# Fitting an antibody to a helix and a strand

The surface this antibody Fv covers has two parts: one face of a helix near the target's N terminus, and a strand near its C terminus. The target is UPF0102 protein BJ992_001820 from the Terrabacteria group, or possibly one domain of it.

Target sequence: MAEIHELGKHGERLAVDFLTAAGLKILERNWRCDGGEIDILASEGSVLVVVEVKTRSGRSHGTAFESVTRAKFGRLRALAGKWLSTQSRWFSAIRIDVVAIERFAGEFVLRHERGVS

Starting design: VH: DVQLQESGPSLVKPSQTLSLTCSVTGDPKNTNFWSWIRKFPGNRLEYMGYVFKSGFTGYNPSLKSRISITRDTSKNQYYLDLNSVTTEDTATYYCANPNLDYWGQGTLVTVSA VL: DIVLTQSPATLSVTPGNSVSLSCRASQSIGTSLHWYQQKSHESPRLLIKFASQLVSGIPSRFSGSGSGTDFTLSINSVETEDFGMYFCQQHLVLLYTFGGGTKLEIK

Structure prediction before any mutation:
Amino acid sequence: MAEIHELGKHGERLAVDFLTAAGLKILERNWRCDGGEIDILASEGSVLVVVEVKTRSGRSHGTAFESVTRAKFGRLRALAGKWLSTQSRWFSAIRIDVVAIERFAGEFVLRHERGVS
Amino acid sequence: DVQLQESGPSLVKPSQTLSLTCSVTGDPKNTNFWSWIRKFPGNRLEYMGYVFKSGFTGYNPSLKSRISITRDTSKNQYYLDLNSVTTEDTATYYCANPNLDYWGQGTLVTVSA
Amino acid sequence: DIVLTQSPATLSVTPGNSVSLSCRASQSIGTSLHWYQQKSHESPRLLIKFASQLVSGIPSRFSGSGSGTDFTLSINSVETEDFGMYFCQQHLVLLYTFGGGTKLEIK
């Protein structure tokens, strides 16, 4: 219980730290509007990058990380459009990335999938 | 420009602990994790592990019982300890940034009786 | 547990000729593969990031291709300064892994 909650906090912080080190510039964290939420908005050059963060703790049921569904991609893309409507900055494209973090046997496994849609 | 420099002993006896320091300067991005990699005499590279400034670590399973990577963020220094070394730990040891596009110049450590 | 297998282990080439080096991943890594060159007494030098993106300052005779499990580094018209070790590295999962290397040497 407490470990799962702490993994979620650490997972998001690790994702931000990893993405920043990879050269992405973080623009928003946990951005919300009436249509939903984006975990991380970032830029890589002129590309707007929407990042979905997934975290798991332990091997309680052998569950693999689930792929982001096509419906979720559609929602994330629409949310990015709404965020863009509040911005004066130009972006050449929208890209959706996934950062998956799993704590397993006392270790962290971090996966960064670029352009999943 | 970021500068990475490995330091420590060049000769260690079997069964002792190998201890190395990575000193980082010129890091305006305040990079938040660093890696240790080694190259064996046969030119094989091995990613040993990493440490985040927050203290999170990850270790190569082949080294897990012997390796410890720590940091002193006030000095911007990152430390590698490898316990119970054997001659098979003879290698050039590097520290590197997260993307592995900046590496220190490396320090050769020989494990010999 | 992503294993990278590089082939051949050694590649002999006459300067001026072109070569291709292979890296195969044990599971799909998309395009999250980097290529490094390491000459004697030097630190590894990043050549290609994300399978095909040439790093600034690297000569255009180097190129990379592939996705999924099969990746190729190509050197068009090898020059004498190109001899040395070449490594692939997966950048999908931290802890990163390296291939066993290909030694490029003069024929």

Numbering is sequential along each chain. Binder residues are marked VH or VL, and all others belong to the target. Every structure here is predicted, and every verdict on binding is computed from those structures, not measured. Each variant is made from, and compared with, the best design so far.

## 1. What does VH Phe52→Ile do in CDR-H2?

Prediction: The calculation strongly disfavors it, and the starting design stays.

VH Phe52 rests against Leu14 and Asp17 on the helix. With isoleucine, the binder has no reliable placement. Both side chains are hydrophobic, so the ring's breadth and flat shape probably matter.

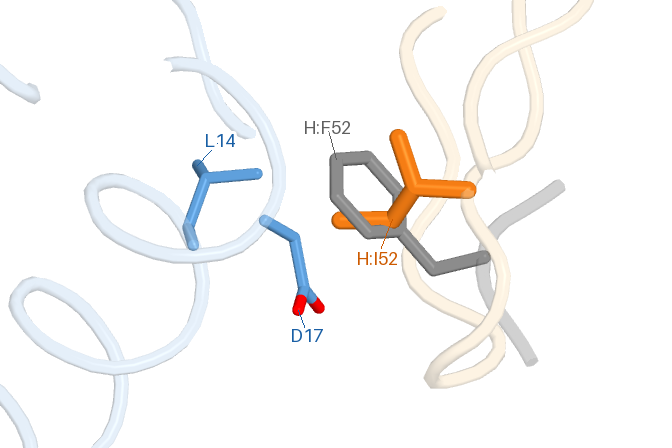
VH Phe52→Ile beside Leu14 and Asp17, with the old side chain gray, the new one orange and target residues blue. The close-ups each come from a single predicted structure, whose polar contacts are dashed; the text counts only contacts that most of the models share.

## 2. How does VL Ser32→Asp fare in CDR-L1?

Prediction: This variant is heavily disfavored and is dropped.

VL Ser32 only grazes His112, yet aspartate leaves the complex without a dependable model. A charged group may be costly to bury here, though so light a contact cannot establish the cause.

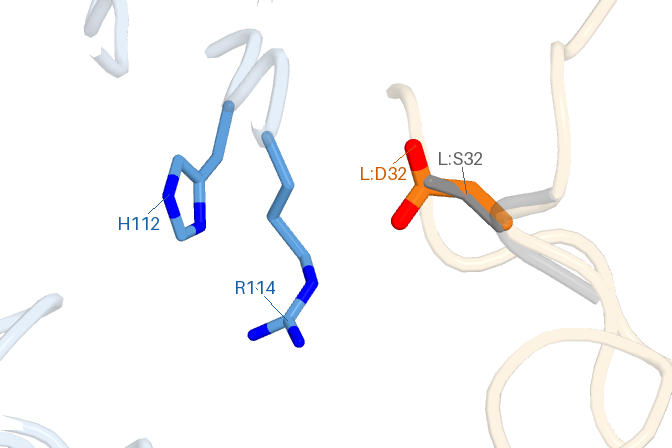
VL Ser32→Asp near His112 and Arg114, with the variant laid onto the earlier design's pose.

## 3. What if VL Phe50→Tyr, VL Val93→Gly and VL Leu95→Phe come together?

Prediction: The trio is disfavored by a wide margin, and none is kept.

VL Phe50 in CDR-L2 lies against Arg114. In CDR-L3, VL Val93 lies against Arg111, while VL Leu95 has no lasting target contact. The variant's position on the target is uncertain. Glycine removes a packing side chain and could loosen the loop, but any of the changes might be responsible.

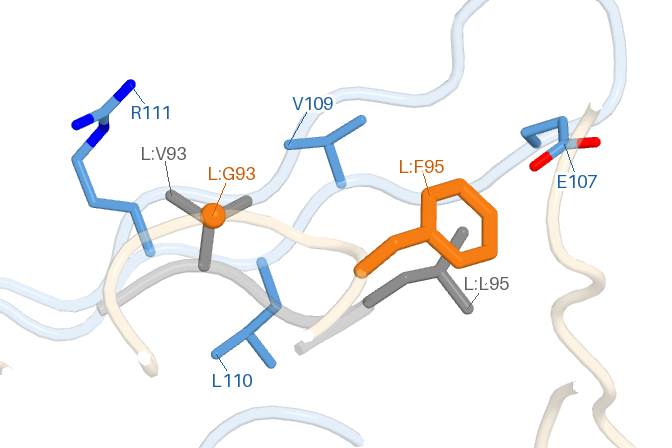
VL Val93→Gly and VL Leu95→Phe near Glu107, Val109, Leu110 and Arg111, with the variant laid onto the earlier design's pose.

## 4. What about VH Asn32→Gly, VL Gln53→Glu and VL Val93→Ile?

Prediction: The calculation favors this combination, which becomes the best design so far.

In CDR-L2, VL Gln53 only brushes Arg114, whereas glutamate forms a salt bridge with it. VL Ile93 packs against Arg111, as valine does. In CDR-H1, VH Asn32 packs against Asp17 and hydrogen-bonds to its backbone; glycine gives this up and just grazes Asp17 and Ala21. The charge pair is a plausible source of the gain, but this variant cannot separate the changes.

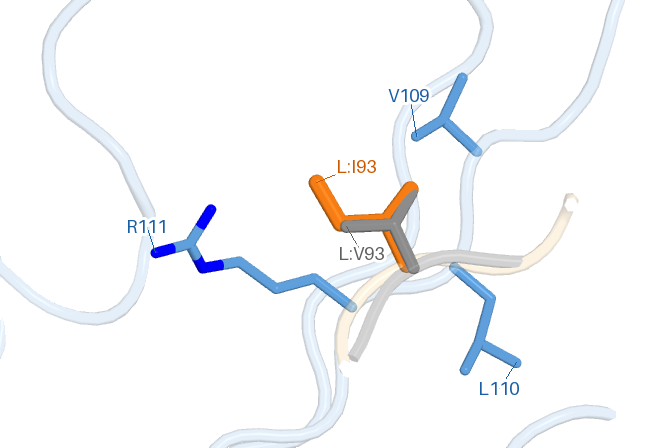
VL Val93→Ile beside Val109, Leu110 and Arg111.

## 5. How does VL Ile93→Lys compare?

Prediction: Lysine is disfavored, so isoleucine stays.

Both residues pack against Arg111, but lysine brings a positive charge toward another, which probably costs something. Elsewhere, VL Leu94 gains contact with Phe18 and VH Phe56 loses contact with His10.

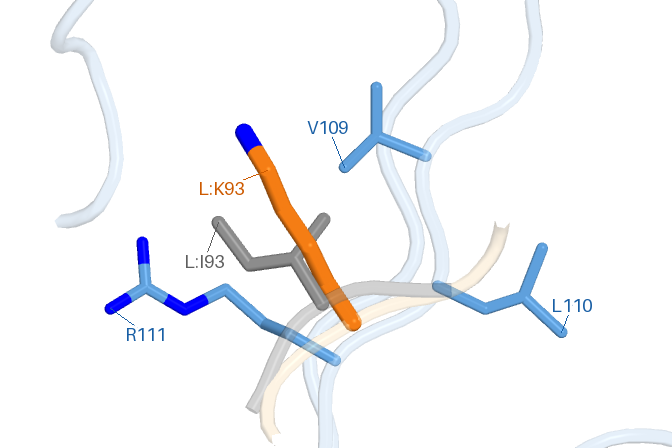
VL Ile93→Lys beside Val109, Leu110 and Arg111.

## 6. What follows from VH Pro28→Thr in CDR-H1?

Prediction: The calculation has no real preference, and proline remains.

Neither residue touches the target consistently. The loop apparently does not need proline's rigidity here.

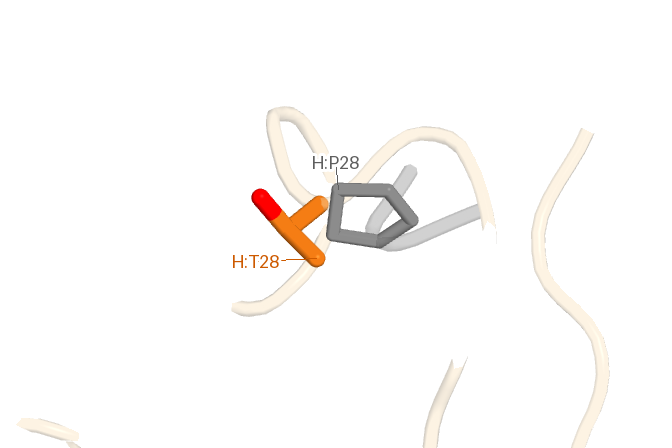
VH Pro28→Thr, with no target residue close enough to be drawn.

## 7. What does VL Ser32→Ala bring?

Prediction: It is neither favored nor disfavored, and serine is retained.

Alanine loses the faint contact with His112, so the serine hydroxyl seems dispensable. That suggests the trouble with aspartate comes from its added charge or bulk.

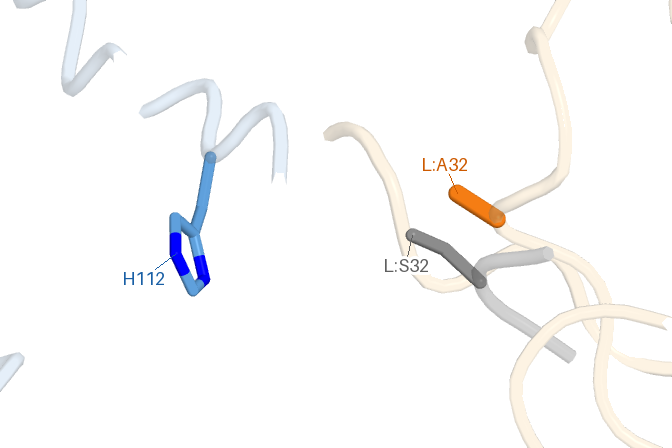
VL Ser32→Ala near His112.

## 8. And VL Leu94→Met in CDR-L3?

Prediction: The two come out about even, so leucine stays.

Both make a backbone-to-backbone hydrogen bond with Leu110, an interaction that needs no particular side chain. Methionine adds packing against Phe18, while VH Phe56 loses His10, with no net advantage.

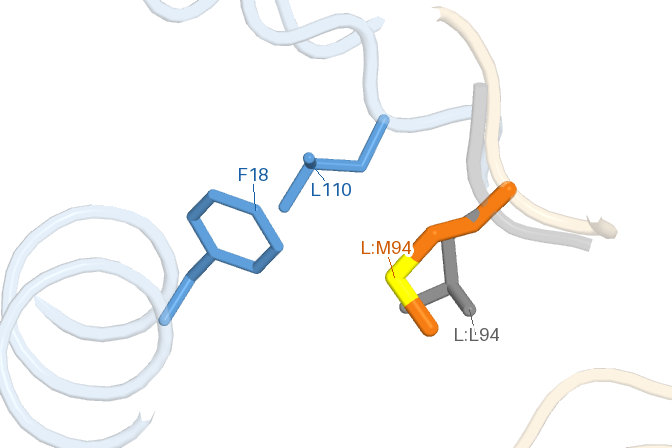
VL Leu94→Met beside Phe18 and Leu110.

## 9. What happens next door with VL Leu95→Pro?

Prediction: Proline is sharply disfavored and is discarded.

VL Leu95 has no regular contact with the target, yet the variant cannot be placed with confidence. Proline restricts the backbone and lacks an amide hydrogen. It may distort CDR-L3, where VL Leu92 and VL Leu94 hydrogen-bond to the target's strand.

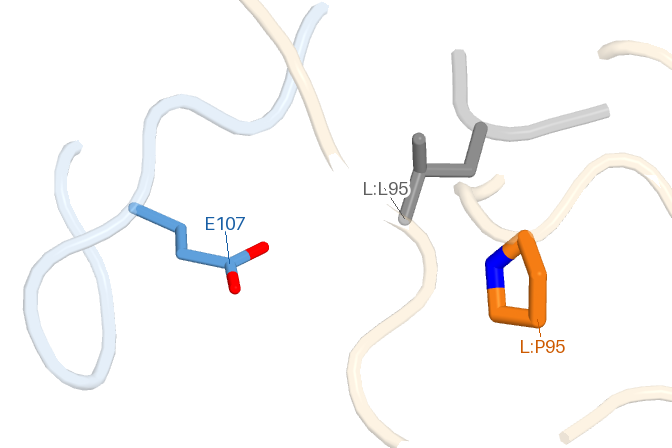
VL Leu95→Pro near Glu107, with the variant laid onto the earlier design's pose.

## 10. Where does VL Phe50→Gln lead?

Prediction: The calculation disfavors glutamine, and phenylalanine keeps its place.

Both pack against Arg114, so the difference probably lies in the kind of contact. An aromatic face can attract arginine's flat, charged end in a cation–π interaction, which glutamine cannot offer.

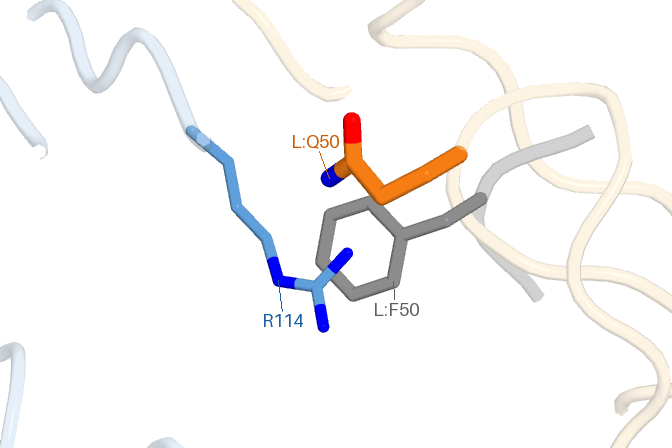
VL Phe50→Gln beside Arg114.

## 11. How does VL Glu53→Tyr fare?

Prediction: This change is disfavored, and glutamate stays.

The salt bridge to Arg114 disappears, and tyrosine finds no stable contact in its place. This supports the idea that the charge pair contributes to the gain in variant 4.

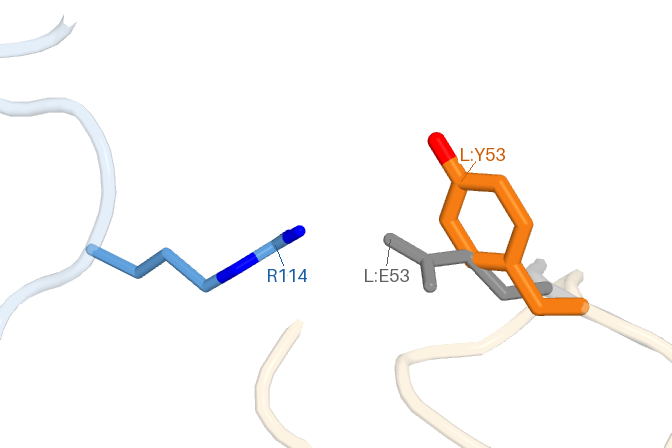
VL Glu53→Tyr near Arg114.

## 12. What does VH Tyr59→Asn do in CDR-H2?

Prediction: Asparagine is favored by the calculation, giving a new best design so far.

VH Tyr59 only skims Glu107, and asparagine makes no persistent target contact. The contacts do not explain the improvement.

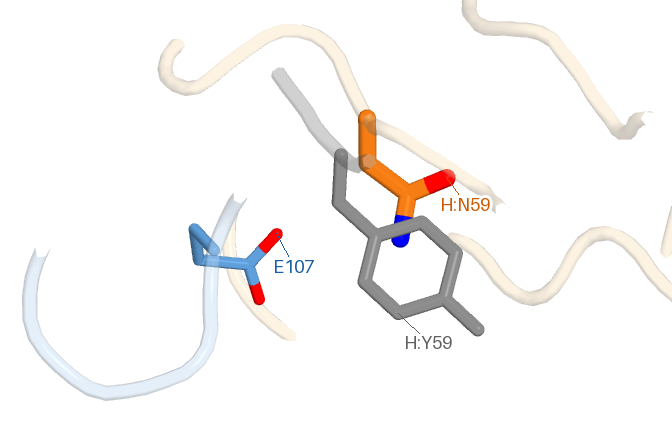
VH Tyr59→Asn near Glu107.

## 13. What about VH Pro98→Leu in CDR-H3?

Prediction: The calculation favors leucine, and this variant becomes the best design so far.

VH Pro98 touches Ala21 in the starting design but by now has no consistent contact. Leucine reaches Phe18, Ala21 and Ala22. The small alanines leave room beside the phenylalanine ring, and covering this nonpolar patch likely accounts for the gain.

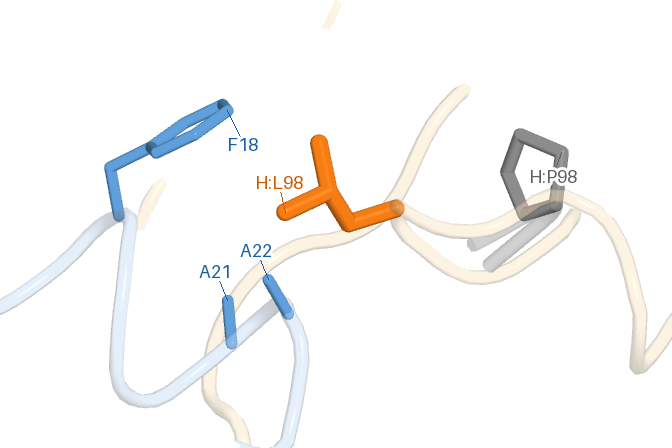
VH Pro98→Leu beside Phe18, Ala21 and Ala22, with the old binder laid onto the new pose.

## 14. What comes of VH Tyr50→Pro in CDR-H2?

Prediction: The variant is disfavored, so tyrosine is kept.

Either residue only grazes Phe108, and VL Leu94 even gains packing against that ring. These contacts do not account for the decline. Proline may instead disturb the structure supporting VH Phe52 and VH Phe56.

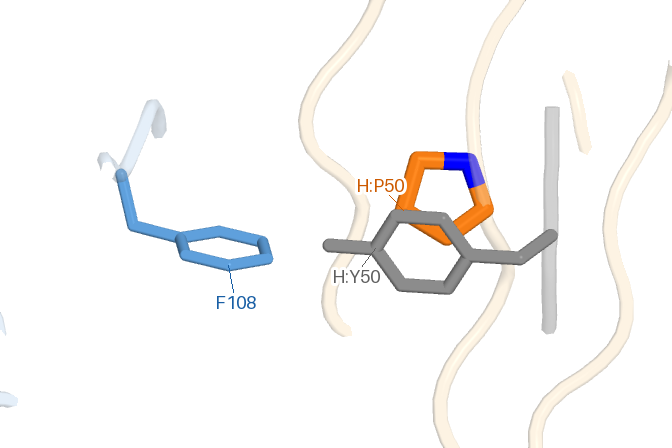
VH Tyr50→Pro near Phe108.

## 15. How does the reversal VL Ile93→Val compare?

Prediction: The calculation rates them much alike, and isoleucine remains.

Valine still packs against Arg111, although VH Phe56 loses His10. Either branched hydrophobic residue seems adequate, which suggests that isoleucine adds little in variant 4.

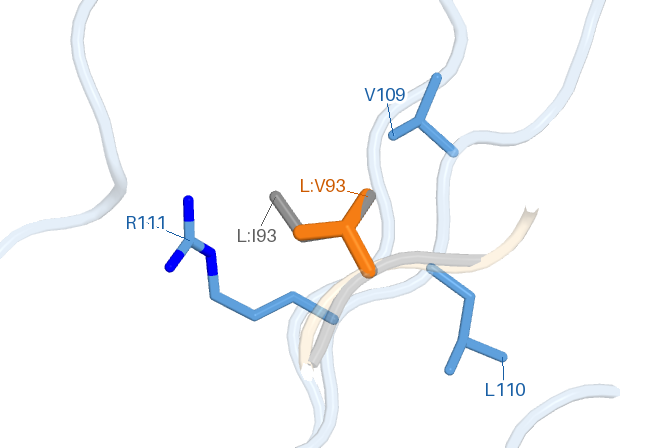
VL Ile93→Val beside Val109, Leu110 and Arg111.

## 16. What does VL Leu92→Met do in CDR-L3?

Prediction: Neither is clearly favored, and leucine stays.

Both pack against Arg111 and Glu113 and make a backbone-to-backbone hydrogen bond with His112. Methionine apparently serves the same nonpolar role. VH Phe56 again loses His10 without a clear penalty.

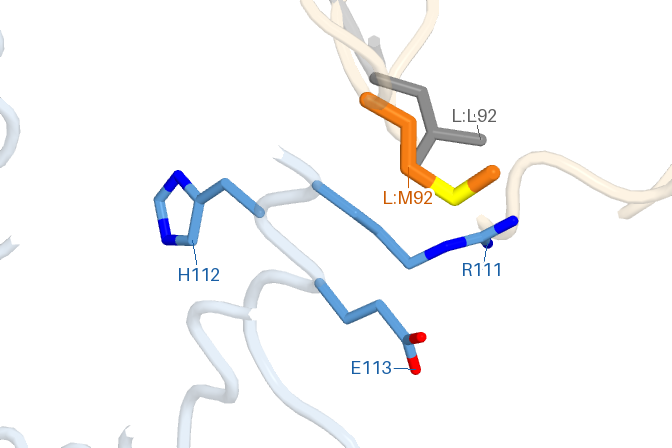
VL Leu92→Met beside Arg111, His112 and Glu113.

## What does this target want from a binder?

The best design overall is variant 13, which the calculation strongly favors over the start and models with a confident interface. It carries VH Asn32→Gly, VH Tyr59→Asn, VH Pro98→Leu, VL Gln53→Glu and VL Val93→Ile.

Final design: VH: DVQLQESGPSLVKPSQTLSLTCSVTGDPKNTGFWSWIRKFPGNRLEYMGYVFKSGFTGNNPSLKSRISITRDTSKNQYYLDLNSVTTEDTATYYCANLNLDYWGQGTLVTVSA VL: DIVLTQSPATLSVTPGNSVSLSCRASQSIGTSLHWYQQKSHESPRLLIKFASELVSGIPSRFSGSGSGTDFTLSINSVETEDFGMYFCQQHLILLYTFGGGTKLEIK

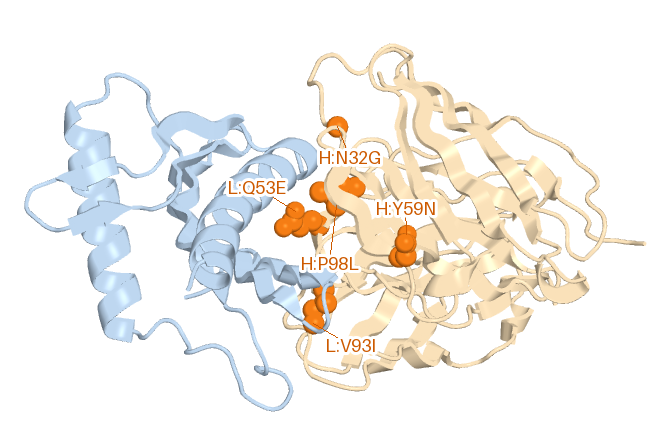
The whole final complex, with the target pale blue, the binder pale orange and side chains that differ from the start as orange spheres.

On the helix, the predictions favor broad nonpolar cover: an aromatic ring at VH 52 over Leu14, Asp17 and Phe18, and leucine at VH 98 over Phe18, Ala21 and Ala22. VH Thr31 and VH Phe33 also meet Ala21, VH Asn99 hydrogen-bonds to the backbone of Ala22, and VH Phe56 spans His10, Leu14 and Phe108, though these positions are untested.

On the strand, they favor phenylalanine at VL 50 and glutamate at VL 53 around Arg114, with isoleucine or valine at VL 93 against Arg111. Leucine or methionine serves at VL 92 and VL 94, whose backbones pair with His112 and Leu110.

The predictions argue against replacing the rings at VH 52 and VL 50 with isoleucine and glutamine, respectively, and against losing the salt bridge. They also disfavor lysine at VL 93, aspartate at VL 32, and proline at VL 95 or VH 50, even though those last three positions have little or no contact with the target.